Student: What kind of surface does this minibinder cover on its target, a DUF6950 domain-containing protein from Caulobacterales?

Tutor: A patch of helices and loops, rich in arginine, with phenylalanine and proline offering nonpolar footholds. Every structure and outcome we discuss is computed, and no affinity has been measured.

Student: Here is the target: MHPMSIRIAAARAAQARFRGQPLVWGTTDCVRILAFTMRHMRRPLSLAKAGSYRSPAGALKALRRDGHESLVAALDARGLPRITPARAAPADVLAMPGDGGLEALWIVLGNGRALGYHEDSDACCNIEVNYAAALGAWSTWVG

And the 67-residue starting binder: MLTLKFKFDGKTYIKTVDESKERIVKDSNGEPWMGFVVELNGKDYGLVPDDEYDEEFFNATVRELVQ

This is the structural model for those sequences.
């Protein structure tokens, strides 16, 4: 399967599993969506273990135990290449501003849209991306 | 298809699941997990991927389901 086909399949699978799911820290949240997407591409990456946190404060505490002050720092430490946000391909990761000192991570779907949670919705949804607001982006598929 | 490696009743198993059937399951404590329902020894269990892999298998944890 071509790399772009793998990316699209992973992004569609994440959309199918998470869109419409309420935000439940440790089960259906941005870290869980990323872990699911990476597993689907057979490149496992989990920034915090499922079920080991039940709040954003708990997630941040887990990151700090691993030596990271933020989700952005954790992503950088995992060796994913930084990319220009507007050039992100399906299944790539965007970091957006978030509440409580924890960034929001979104999975790129393509066509200016991403999958994630934002403050205007209580469920995972497709979101129009304002790339100027992005804190950063990372490629999730590197040869 | 996803191939999962897990322990059940003291033994190691390798089982292939249909990734499209992954869904929210509740364990016997009422805690929600994203995983699969699998039959082991005639009874349904939750099988939750751990987001780690060992060579060609992803690790998973078996959980009792709410009745």
């Amino acid at each position: 399967m071509h790399p772009m086909s793998i990316r699209i399949a992973a992004a569609r699978a994440a959309q199918a599993r998470f869109r419409g799911q309420p935000l439940v820290w440790g089960t259906t949240d941005c870290v869980r969506i990323l872990a699911f997407t990476m597993r689907h591409m057979r490149r496992p990456l989990s920034l915090a273990k499922a079920g080991s946190y039940r709040s954003p404060a708990g997630a941040l505490k887990a990151l700090r135990r691993d030596g990271h002050e933020s989700l952005v720092a954790a992503l950088d430490a995992r060796g994913l290449p930084r990319i220009t946000p507007a050039r992100a391909a399906p299944a790539d990761v965007l970091a957006m501003p978030g509440d409580g000192g924890l960034e929001a991570l979104w999975i790129v779907l393509g066509n200016g849209r991403a999958l994630g949670y934002h403050e205007d919705s209580d469920a995972c949804c497709n979101i129009e991306v304002n790339y100027a607001a992005a804190l950063g982006a990372w490629s999730t598929w590197v040869g | 298809m996803l191939t999962l490696k897990f322990k059940f009743d003291g033994k190691t198993y390798i089982k292939t699941v249909d990734e499209s059937k992954e869904r929210i399951v509740k364990d016997s404590n009422g805690e929600p997990w994203m995983g699969f329902v699998v039959e082991l020894n005639g009874k349904d269990y939750g099988l939750v991927p751990d987001d780690e892999y060992d060579e060609e298998f992803f690790n998973a944890t078996v959980r009792e389901l709410v009745q």

Call the best design so far the parent. Should the first round's S20G/I24L/F58Y be avoided?

Tutor: Binder S20 makes a backbone hydrogen bond to target R17, I24 rests on target T28, and F58 lies against target R39, R42 and P44. Yes, predicted binding drops sharply, and no reliable pose emerges. Glycine may loosen its loop, but the three effects can't be separated.

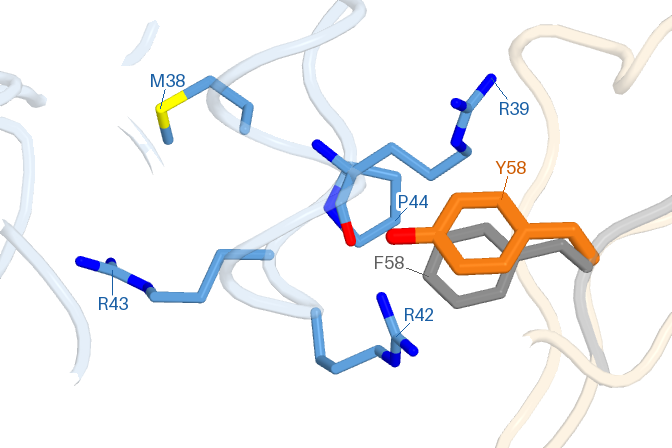
F58Y overlaid on the parent's pose near target R39, R42 and P44, with the old side chain gray, the new one orange and target residues blue. Only one of the repeated predictions is pictured each time, with dashes for its possible hydrogen bonds; the text goes by what most predictions agree on, which may be fewer bonds.

Student: What consequence does E19S/M34Q/D51E have?

Tutor: Binder E19 and D51 form salt bridges with target R42 and R32 respectively, while M34 touches target F18. Modelled binding becomes much weaker, with no trustworthy placement. Removing a charge while making a nonpolar contact polar could be responsible.

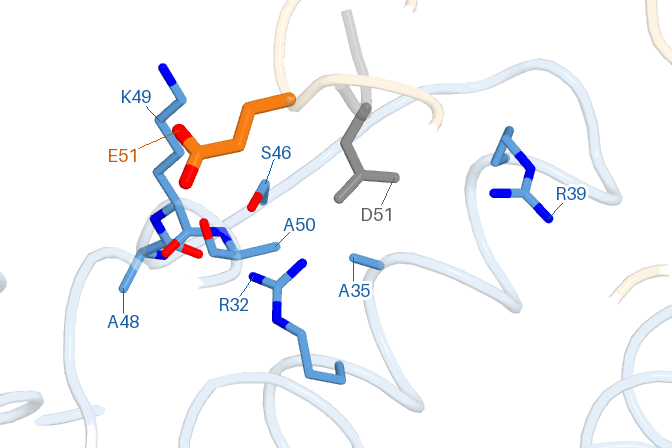
D51E superimposed on the parent's pose near target R32 and S46.

Student: Does L2F/D51G/Y53F improve affinity?

Tutor: Binder L2, on the first strand, touches target R39. In a binder loop, D51 meets target R32 and S46, and Y53 meets target P44. Yes, predicted affinity improves, making this the parent. F2 reaches target R39, H40 and R42, F53 keeps P44, and G51 only grazes the surface. The salt bridges from D51 and E19 disappear, but binder D50 gains a backbone-to-backbone hydrogen bond with target A50, E52 meets target K49, and W33 meets target R54. Glycine may let the loop settle closer, though no substitution is tested alone.

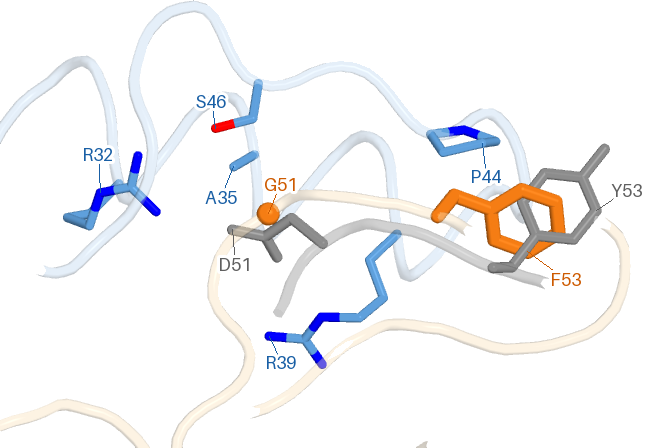
D51G/Y53F with target R32, P44 and S46.

Student: I need a binder at least as good as this parent. Does F2H/E19L clear that bar?

Tutor: Binder F2 has those three contacts, and E19 now leans on target H40. No, it is predicted to fall far short, with no dependable pose. Losing an acid beside so many arginines may hurt, as may a more polar ring.

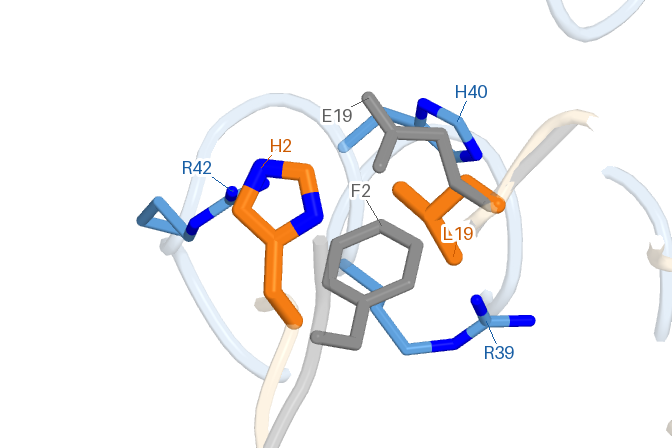
F2H/E19L placed on the parent's pose beside target R39, H40 and R42.

Student: Would E22R/P32A make a stronger or weaker binder?

Tutor: The binder's loop residue E22 pairs with target R39, touches F36 and makes a backbone hydrogen bond to R17. Binder P32 has backbone hydrogen bonds to target T27 and R54. Much weaker, by prediction, and the placement is uncertain. An arginine facing target R39 plausibly turns attraction into repulsion, while alanine gives up proline's rigidity.

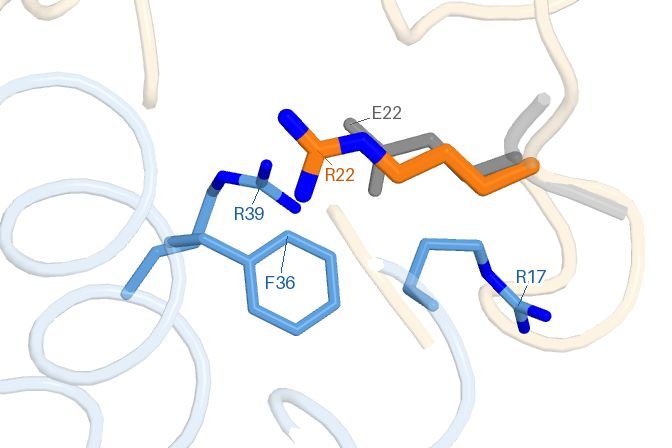
E22R overlaid on the parent's pose near target R17, F36 and R39.

Student: Should I avoid M1Q/E31W?

Tutor: Binder M1 has a backbone hydrogen bond to target R42, and E31, on the fourth strand, a salt bridge with target R54. Yes, computed binding drops steeply, leaving no convincing pose. Tryptophan cannot replace that charge pairing, which may contribute.

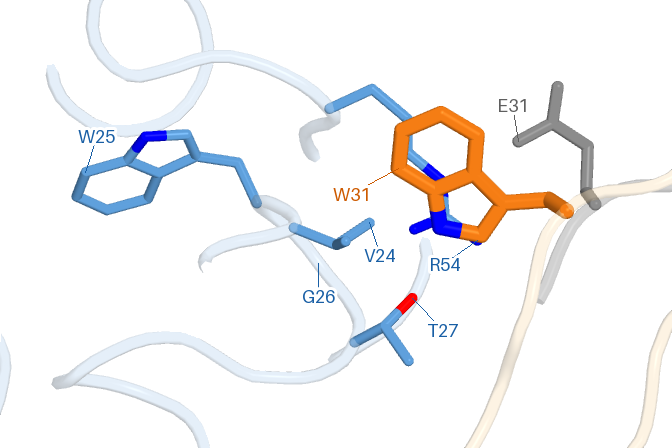
E31W set on the parent's pose near target T27 and R54.

Student: What does F2V/N59L do to binding?

Tutor: Binder F2 lies against target R39, H40 and R42, while N59, on the sixth strand, has no lasting contact. Predicted binding becomes stronger, and both substitutions carry forward. V2 keeps target R39 and R42, and L59 still makes no steady contact. Binder E19 now forms salt bridges with both arginines, and D50 adds a backbone hydrogen bond to target R32. Perhaps the smaller valine leaves the arginines room to reach E19, although L59 could contribute indirectly.

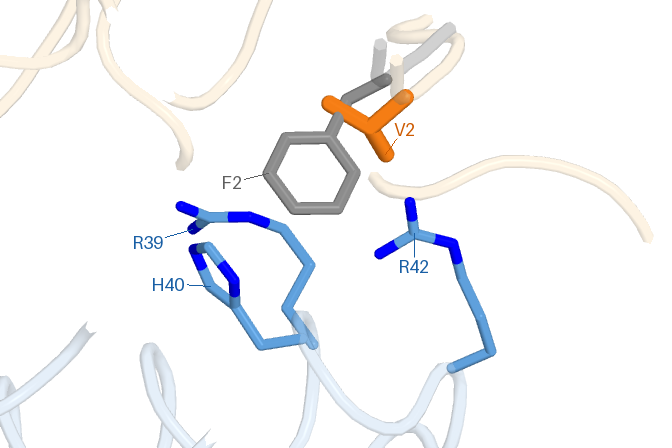
F2V beside target R39, H40 and R42.

Student: Can you tell me whether E55K/F58Y improves affinity?

Tutor: Binder E55 sits in a loop with no regular partner, and F58, on the sixth strand, nestles against target R39, R42, R43 and P44. No, predicted affinity drops. Y58 retains only target R39 and P44, and K55 finds no steady partner. The added hydroxyl may fit poorly, or the added positive charge may disfavor this basic surface.

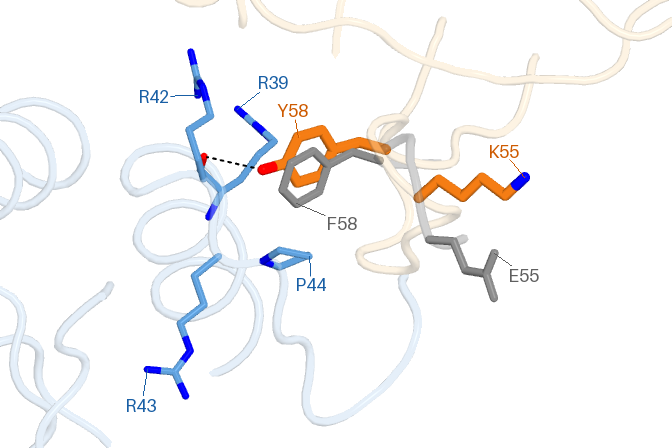
E55K/F58Y with target R39, R42, R43 and P44.

Student: Does E22Q/P49V at least match the parent?

Tutor: Both binder residues meet target R39, E22 through its charge and P49 by packing from the fifth strand. No, it falls far short in the prediction, without a credible pose. Glutamine keeps roughly the shape of glutamate but loses the charge, a plausible cause, though valine might also disturb the strand.

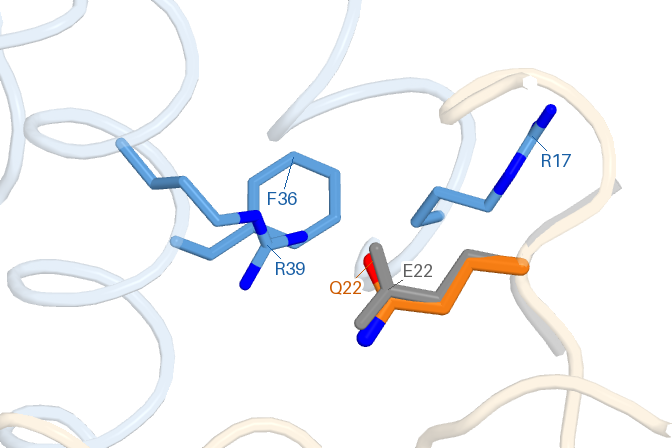
E22Q superimposed on the parent's pose near target R17, F36 and R39.

Student: Would you call M1W/P32F/D50S stronger or weaker?

Tutor: All three original residues make backbone hydrogen bonds: M1 to target R42, P32 to target T27 and R54, and D50 to target R32 and A50. Far weaker, as modelled, with the pose unresolved. Such bonds depend on local shape, which replacing proline or aspartate could alter.

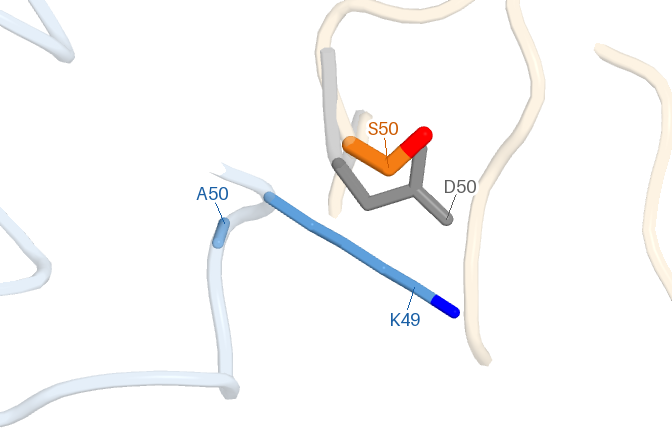
D50S placed on the parent's pose beside target K49 and A50.

Student: Is E19S/E52D/F53L one to avoid?

Tutor: Binder E19 bridges target R39 and R42, E52 touches target K49, and F53 rests on target P44. Yes, expected binding falls heavily, and no placement is reliable. Serine cannot form those salt bridges, and leucine may cover proline less well than an aromatic ring does.

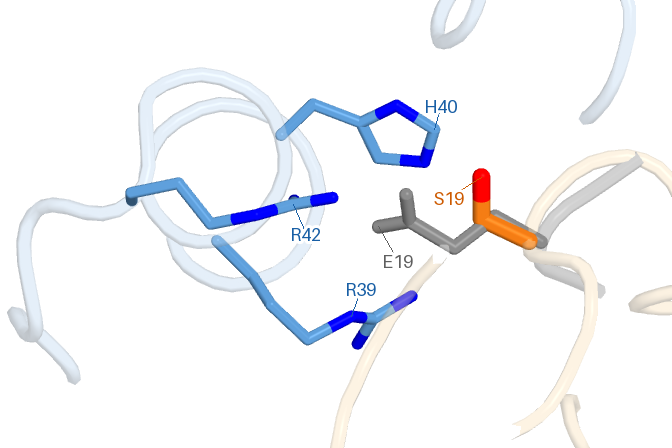
E19S overlaid on the parent's pose near target R39, H40 and R42.

Student: How does E22Q/F53W affect binding?

Tutor: Binder E22 pairs with target R39, and F53 covers target P44. Predicted binding becomes much weaker, with no clear pose. Every variant removing E22's negative charge has fared badly, suggesting it matters, but each carries another substitution, here a bulkier ring.

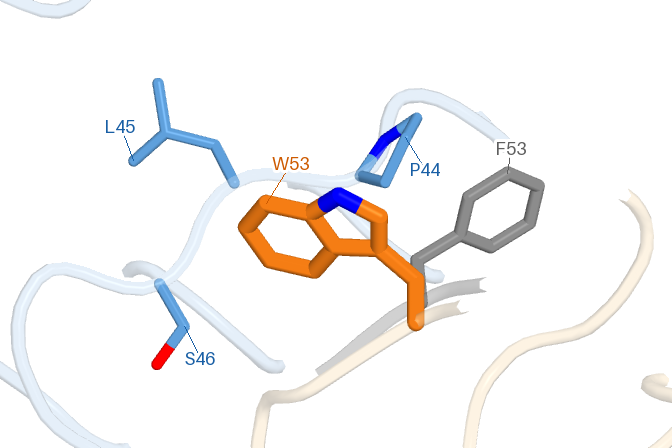
F53W set on the parent's pose near target P44, L45 and S46.

Student: Does affinity improve with M1H/I24N?

Tutor: Binder M1 has its backbone bond to target R42, while I24, on the third strand, just brushes target Q21, T27 and T28. No, computed affinity drops greatly, and the pose is uncertain. These modest contacts don't explain so large a loss.

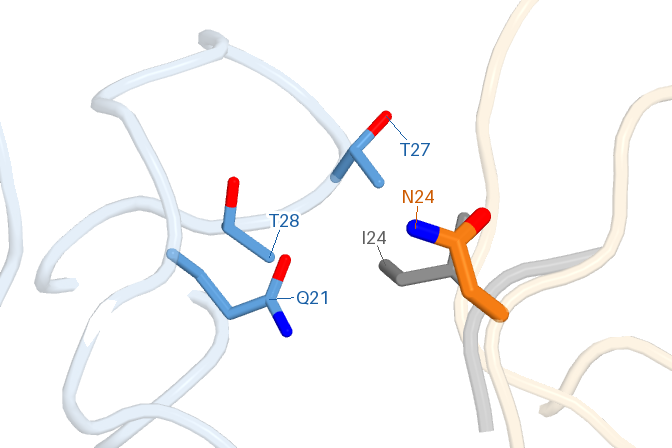
I24N superimposed on the parent's pose near target Q21, T27 and T28.

Student: Is I24N/W33D/E52L at least as good as the parent?

Tutor: Besides I24's glancing contacts, binder W33 lies against target G51 and R54, and E52 against target K49. No, it is predicted to fall far below, with no dependable placement. Aspartate might seem suited to a nearby arginine, but it lacks tryptophan's broad face. Putting two small polar residues into strands may also unsettle the binder's fold.

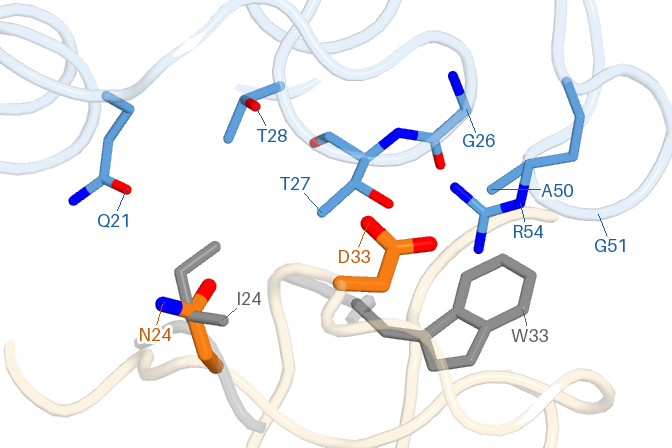
I24N/W33D placed on the parent's pose near target T27, T28, G51 and R54.

Student: With M1W/S20R/G51T, is the binder stronger or weaker?

Tutor: Binder M1 and S20 make backbone hydrogen bonds to target R42 and R17 respectively, and binder G51 only skims the surface. Much weaker, the prediction says. Both bonds survive, T51 touches target A35 and hydrogen-bonds to S46, and binder I24 gains target Q21. However, binder V2 and E19 lose their packing and salt bridge with target R39, and W33 loses target R54. Those losses may outweigh the gains, and R20 brings positive charge to an already basic patch.

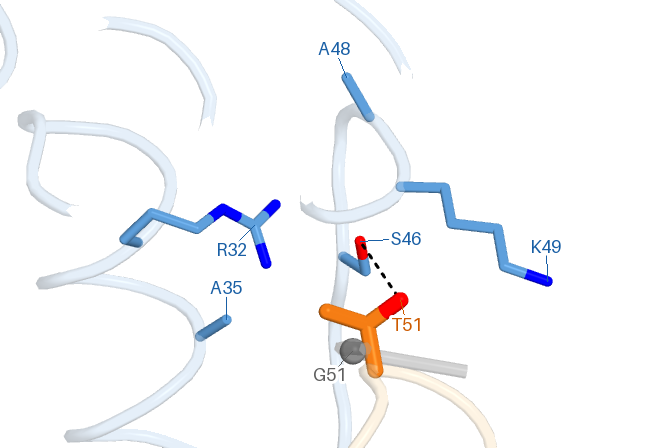
G51T with target R32, A35 and S46.

Student: Should S20T/E31D/E52Y be avoided?

Tutor: Binder S20 has its backbone bond to target R17, E31 pairs with target R54, and E52 touches target K49. Yes, predicted binding drops sharply, with no trustworthy pose. Aspartate may be too short for the salt bridge, tyrosine removes an acid near a lysine, and branched threonine could strain its loop.

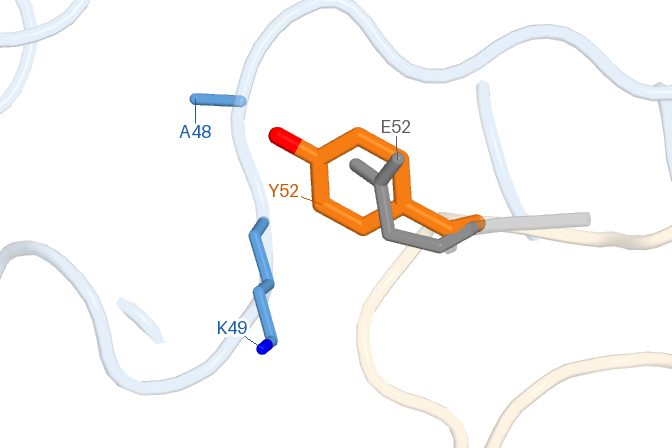
E52Y overlaid on the parent's pose beside target A48 and K49.

Student: Which design comes out best overall?

Tutor: The parent from round seven, carrying L2V/D51G/Y53F/N59L relative to the start. It is predicted to bind far better than the starting design, and its interface is modelled with confidence.

Its sequence is: MVTLKFKFDGKTYIKTVDESKERIVKDSNGEPWMGFVVELNGKDYGLVPDGEFDEEFFLATVRELVQ

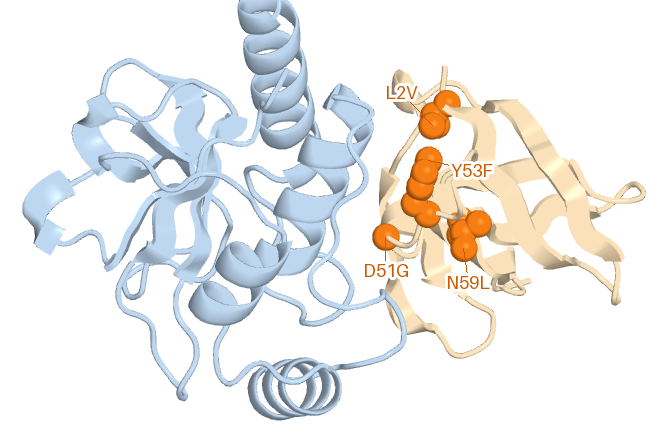
The whole final complex, with the target pale blue, the binder pale orange and the side chains of L2V/D51G/Y53F/N59L as orange spheres.

Student: So what does this target want from a binder?

Tutor: The predictions favor glutamates facing its arginines: binder E19 against target R39 and R42, E22 against target R39, and E31 against target R54. Around them they favor nonpolar packing, with compact V2 beside target R39 and R42, P49 on target R39, M34 on target F18, W33 on target G51 and R54, and the phenylalanines F53 and F58 around target P44.

They also favor preserving the backbone hydrogen bonds at binder positions 1, 20, 22, 32 and 50, with glycine at 51 perhaps helping its loop fit. They argue against removing those acids, adding positive charge, replacing the binder's interface prolines, or making I24, W33 and M34 more polar. Because the substitutions always come in groups, each preference for a single position remains an inference.